Designing a nanobody against a Nonomuraea cupin

The target is a cupin domain-containing protein from Nonomuraea, with this sequence: MNEFCGPLRLGYDAAVVSSSGLAVTEVRELPAPFKCALFTVPQGATTELDQHDVAEMWFIHHGSGTLLSDGEELAVRAGDAIHFPGRVPHQLRNTGGEPLEVFSVWWQE

The starting nanobody, numbered sequentially along its chain, is: QVQLVESGGGLVQAGGSLRLSCAASGSTLSDYTSGWYRQAPGKQRELVAAILTTGSILYADSVKGRFTLSRDNAKNTVYLQMNSLKPEDTAVYYCNVKQGGSYWGQGTQVTVSS

All structures and outcomes here are computed rather than measured, so real binding may differ.

1. What happens when S56Y and G100N are made together? The result is a large predicted loss. In the starting design, Ser56 in CDR2 hydrogen bonds to the target's Asp50, and the backbone of Gly100 in CDR3 bonds to the target's Arg28. The variant cannot be placed reliably on the target. Either larger side chain could disrupt a close polar contact, and the starting design remains the baseline.

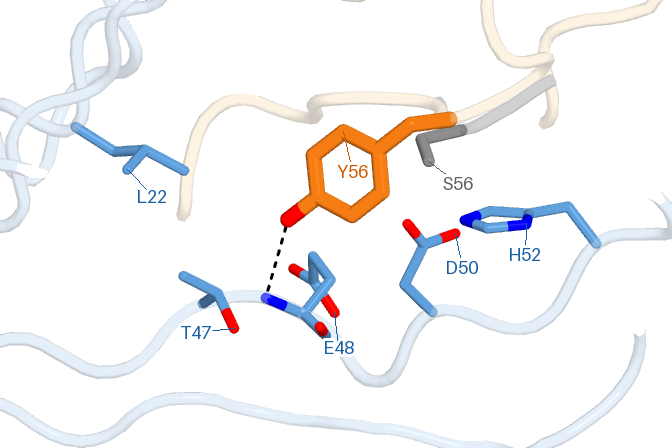
S56Y near the target's Glu48, Asp50 and His52, with the old side chain in gray, the new one in orange and target residues in blue. Only one of the repeated predictions is pictured each time, with dashes for its possible hydrogen bonds; only those that persist from model to model count as bonds in the text.

2. How does the binder fare with L58E and G101T? They bring a large predicted loss and are dropped. Leu58 in CDR2 rests against the target's Val16, while Gly101 in CDR3 only grazes the target. No dependable binding position emerges for the variant. Glutamate plausibly suits this spot poorly, putting a negative charge near greasy side chains and the target's own Glu48, though the threonine may contribute too.

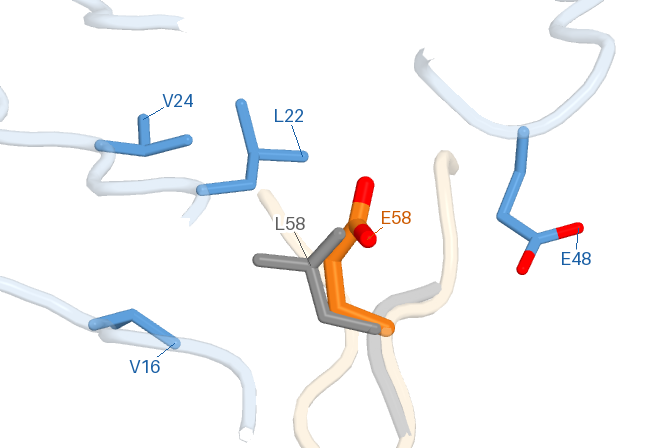
L58E, laid onto the earlier design's pose, beside the target's Val16, Leu22, Val24 and Glu48.

3. What does D31E do in CDR1? The prediction is essentially unchanged. Asp31 makes a backbone hydrogen bond to the target's Lys35, and Glu31 does the same. A longer side chain with the same charge probably matters little to a contact made through the backbone. The baseline keeps its aspartate.

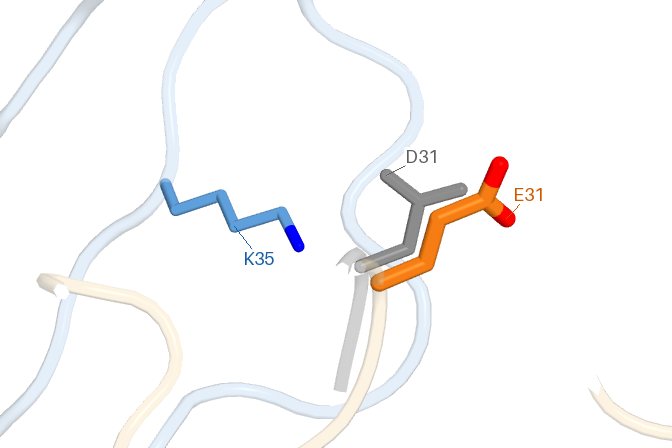
D31E next to the target's Lys35.

4. What about G101W in CDR3? This is a predicted loss, so the glycine stays. Gly101 lies at the fringe of the interface, brushing the target's Asp13 and Arg28, and with tryptophan there the binder's placement becomes uncertain. Such faint original contacts do not explain the result.

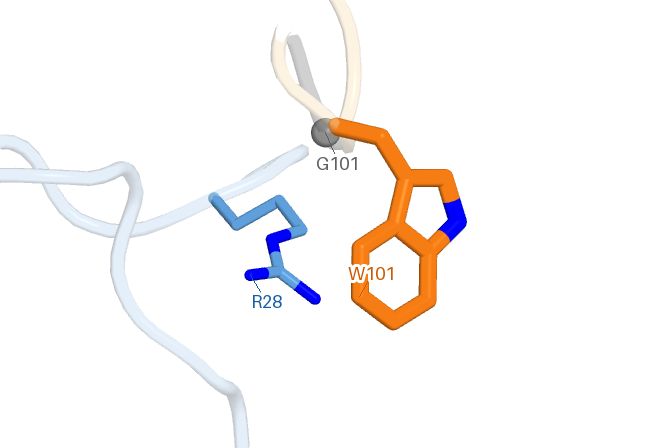
G101W near the target's Arg28.

5. Where do T54Y, L58W and G100N lead? Together they give a large predicted loss, and none is kept. Thr54 in CDR2 sits against the target's His52 and Trp106, Leu58 against its Val16, and Gly100 bonds to its Arg28. The variant has no trustworthy pose. Enlarging all these contact residues at once may crowd the interface, but the blame cannot be divided.

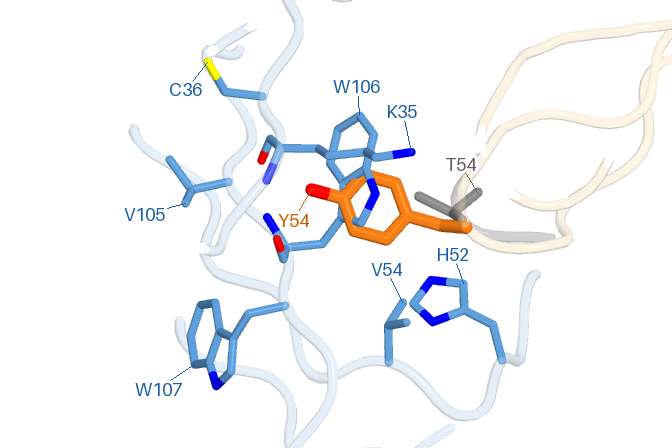
T54Y, laid onto the earlier design's pose, with the target's Lys35, His52, Val54 and Trp106.

6. What comes of T54K on its own? It yields a large predicted gain and becomes the baseline. Like threonine, Lys54 lies against the target's His52 and Trp106, but it also reaches the target's Glu56 and forms a salt bridge. Lysine seems well suited because its hydrocarbon stem can run along the rings while its charged tip meets the acid. The surroundings adjust too. The binder's Thr33 takes over from Leu47 in touching the target's Val16, Leu58 meets the target's Glu48, and Lys98 bonds to the backbone of the target's Ala15. Meanwhile, the binder's Thr53 gives up its packing on Lys35 and its hydrogen bond to Trp106.

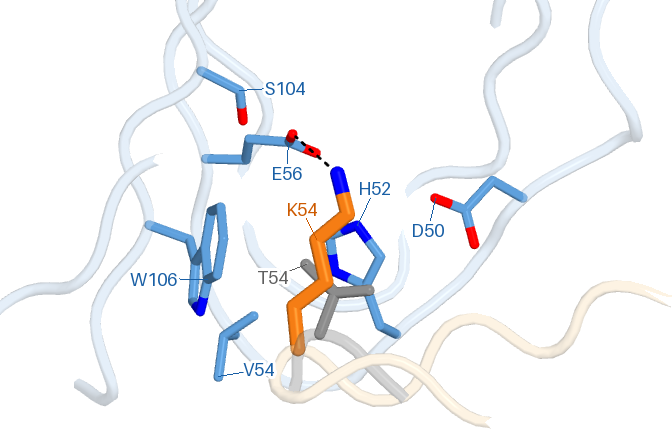
T54K among the target's His52, Glu56 and Trp106.

7. How do Q99D and G100D play out in CDR3? The pair produces a predicted loss and is set aside. In the baseline, the backbone of Gly100 now hydrogen bonds to the target's Asp13 and Ala14. Asp100 loses those bonds and presses against the target's Glu29, where like charges probably repel. Gln99 only skims the target, and Asp99 makes no lasting contact.

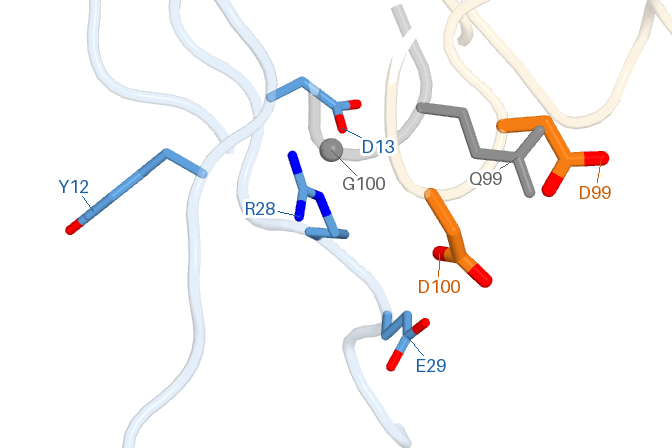
G100D and Q99D near the target's Tyr12, Asp13, Arg28 and Glu29.

8. What is the effect of T33H with G100A? A predicted loss follows, leaving the baseline as it is. His33 in CDR1 keeps threonine's contact with the target's Val16 and adds one with its Glu26. Ala100 leans on the target's Arg28 but lacks glycine's bonds to Asp13 and Ala14. Although the binder's Gln99 picks up a backbone bond to Ala14, its Asp31 and Lys98 lose theirs to the target. Even a methyl group at position 100 may shift the loop, though the histidine could share responsibility.

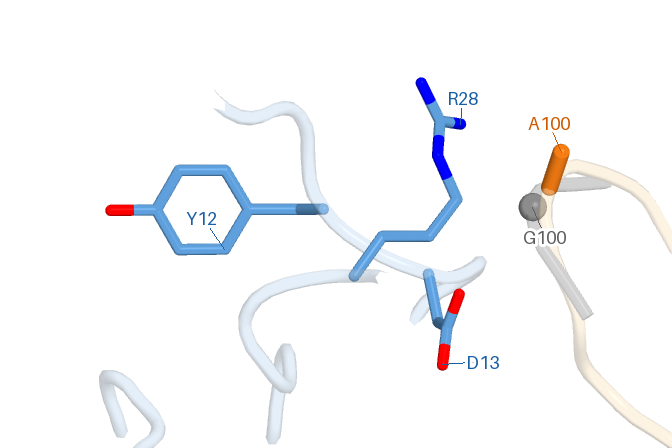
G100A beside the target's Tyr12, Asp13 and Arg28.

9. What do T53Y, Y59W and G100L do as a set? They cause a large predicted loss and are discarded. In CDR2, Thr53 nestles against the target's Glu26 and hydrogen bonds to it, while Tyr59 hardly reaches the target. Gly100 supplies the backbone bonds to the target's Asp13 and Ala14. With no reliable pose to inspect, a reasonable guess is that bulk at position 53 or 100 spoils a close fit.

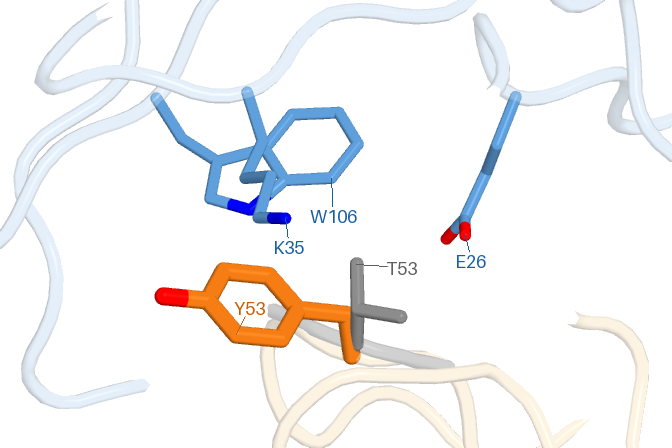
T53Y with the target's Glu26, Lys35 and Trp106.

10. And T53Y paired with S56N? This too is a large predicted loss, and the baseline stands. The hydroxyls of the binder's Thr53 and Ser56 suit hydrogen bonding to the target's Glu26 and Asp50, respectively. Tyrosine and asparagine can also donate hydrogen bonds, yet the variant finds no convincing position. Their longer reach may be a poor match for these acids.

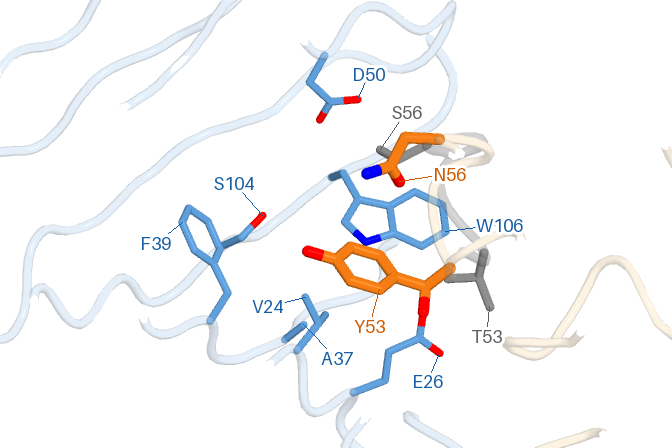
T53Y and S56N near the target's Val24, Glu26, Asp50 and Trp106.

11. What follows from K54H, K98R and Q99G? The outcome is a large predicted loss, so all are left behind. His54 still touches the target's His52 and Trp106, but the salt bridge to Glu56 disappears. In CDR3, Arg98 bonds to the target's backbone at Ala14 and Ala15 while giving up lysine's packing on Ala15 and Val16, and Gly99 remains peripheral. The binder's Lys64 regains a salt bridge with the target's Glu48, evidently without compensating. The shorter, mostly neutral histidine is a likely culprit.

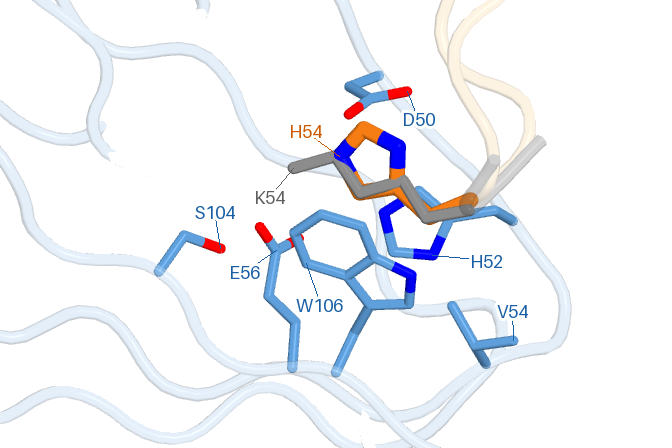
K54H among the target's His52, Glu56 and Trp106.

12. How does the design respond to L58F and S102N? It shows a predicted gain, and both substitutions join the baseline. Leu58 had been resting on the target's Glu48, whereas Phe58 spreads across its Val16, Ser18, Leu22 and Val24. A flat, nonpolar ring is a natural cover for this largely hydrophobic strand surface. Position 102 in CDR3 just brushes the target's Ala14 with either side chain, so phenylalanine is the likelier source of the gain, although it is not tested alone.

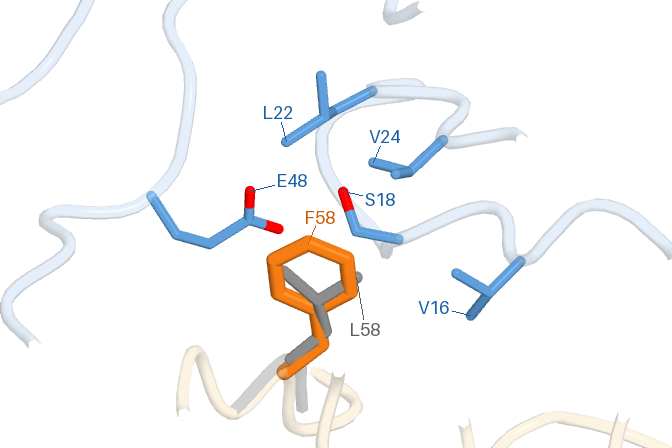
L58F with the target's Val16, Ser18, Leu22, Val24 and Glu48.

13. What results from Y32F plus K54Q? A large predicted loss rules the pair out. Gln54 preserves the contacts with the target's His52 and Trp106 but has no charge to pair with its Glu56. In CDR1, Tyr32 only grazes the target's Asp13 and Glu29, and Phe32 grazes just Asp13. The missing salt bridge is the more obvious explanation, though the tyrosine hydroxyl may also count.

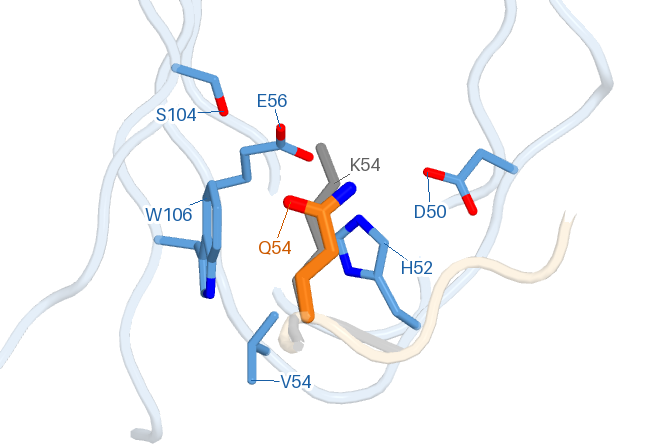
K54Q beside the target's His52, Glu56 and Trp106.

14. Where do F58H and Q99K leave the binder? They leave it with a large predicted loss and are not retained. His58 makes only glancing contact with the patch that Phe58 covers, and the binder's Thr33 and Leu52 come off the target's Val16 as its Ala50 moves in. Lys99, like the glutamine, stays at the margin. A smaller, more polar ring appears to be a weak stand-in on this greasy surface.

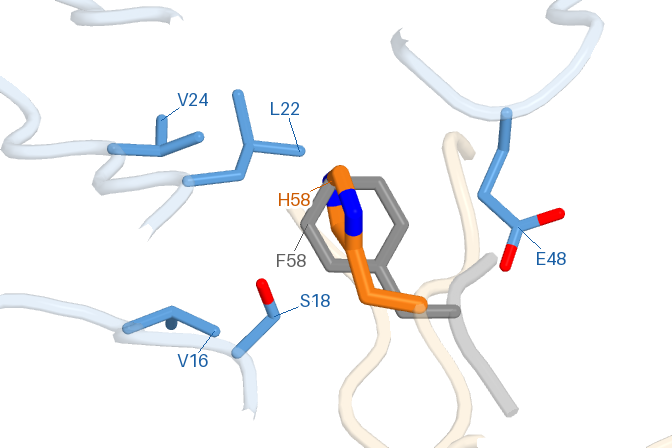
F58H near the target's Val16, Ser18, Leu22 and Val24.

15. What happens with D31N, Y59Q and G101R? The combination earns a predicted gain and forms the new baseline. Position 31 now only skims the target's Lys35, and position 101 its Ala14, both before and after substitution. Gln59 actually loses the backbone hydrogen bond that Tyr59 has been making to the target's Ser19. Elsewhere, the binder's Phe58 extends onto the target's Val17. These small shifts do not clearly account for the gain, and no single substitution can claim it.

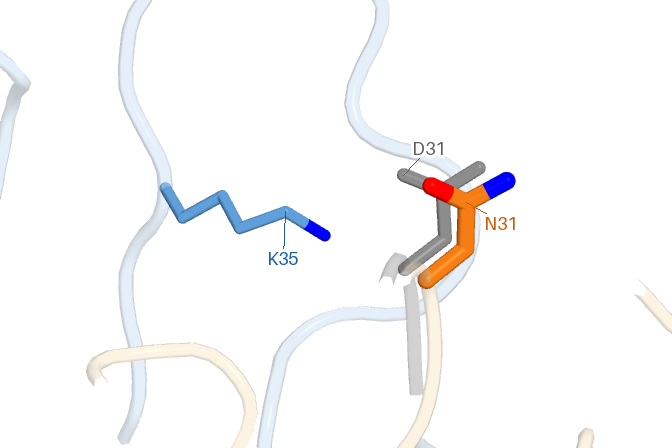
D31N next to the target's Lys35.

16. How do K54T, F58L and Q99L fare? They amount to a large predicted loss, and the baseline holds. Restoring Thr54 keeps the contacts with the target's His52 and Trp106 but removes the salt bridge to Glu56. Restoring Leu58 shrinks the covered patch to the target's Val16, while Leu99 is as marginal as the glutamine. The binder's Asp61 and Lys64 pick up polar contacts with the target's Ser19 and Glu48, but these apparently cannot replace what CDR2 gives up.

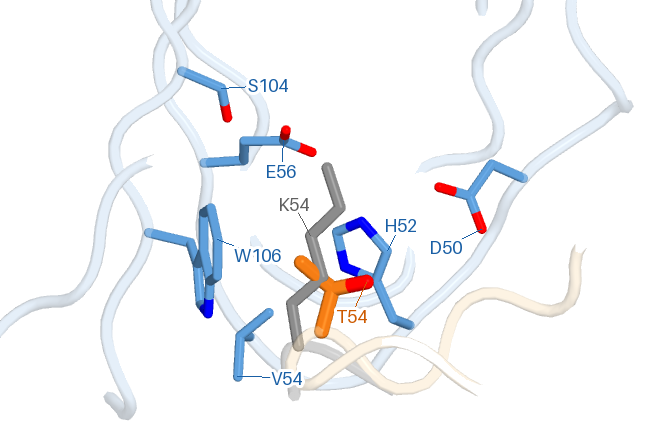
K54T among the target's His52, Glu56 and Trp106.

17. What does F58N do by itself? It brings a large predicted loss, so phenylalanine stays. Phe58 lies across the target's Val16, Val17, Ser18, Leu22 and Val24, a surface the small, polar Asn58 scarcely reaches. The salt bridge between the binder's Lys64 and the target's Glu48 returns, again without rescuing the design. As a lone substitution, this is the cleanest evidence that broad nonpolar contact matters here.

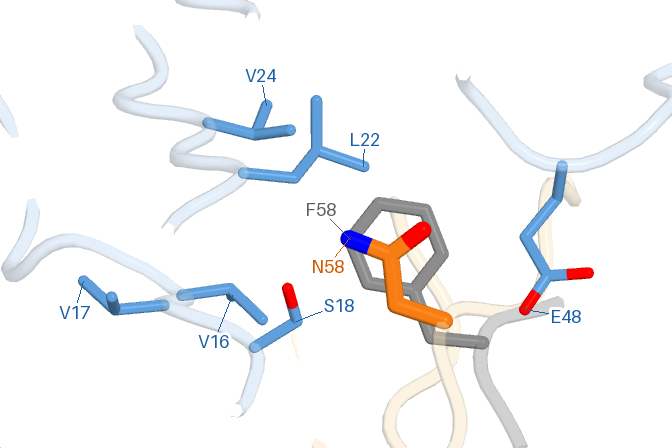
F58N with the target's Val16, Val17, Ser18, Leu22 and Val24.

The best design overall is the baseline from step 15, carrying D31N, T54K, L58F, Y59Q, G101R and S102N. It represents a large predicted gain over the start, and its interface is modelled with confidence.

Its sequence is: QVQLVESGGGLVQAGGSLRLSCAASGSTLSNYTSGWYRQAPGKQRELVAAILTKGSIFQADSVKGRFTLSRDNAKNTVYLQMNSLKPEDTAVYYCNVKQGRNYWGQGTQVTVSS

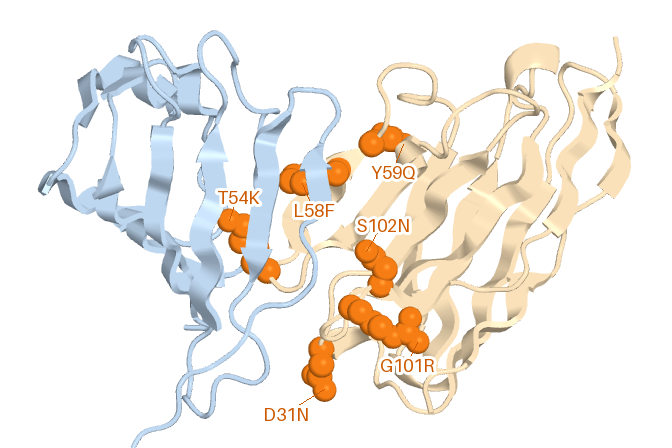
The whole final complex, with the target in pale blue, the binder in pale orange and the side chains that differ from the start as orange spheres.

What does this target want from a binder? Above all, the predictions favor a long, positively charged side chain at binder position 54 and a hydrophobic ring at 58. Lys54 lies along the target's His52 and Trp106 and pairs with Glu56, which threonine, histidine and glutamine fail to do. Phe58 covers the target's strands around Val16, Leu22 and Val24, helped by the binder's Leu52 and Thr33. Polar or acidic residues at 58 accompany predicted losses, as does tryptophan in the combination tried, so size alone is no guide.

Around these anchors, the predictions favor small hydroxyl residues at binder positions 53 and 56, facing the target's Glu26 and Asp50. In CDR3, they favor Lys98 against the target's Ala14 to Val16, and Gly100, whose backbone bonds to Asp13 and Ala14. Every replacement at these positions comes with a predicted loss, though always alongside other substitutions. The binder's Tyr32 also hydrogen bonds to the target's Glu29 in the final model. Binder positions 31, 59, 101 and 102 are more forgiving, although tryptophan at 101 is disfavored. The main things to avoid appear to be bulk at the close polar contacts, negative charge near the target's acids, and any change that sacrifices the Lys54 salt bridge or the Phe58 packing.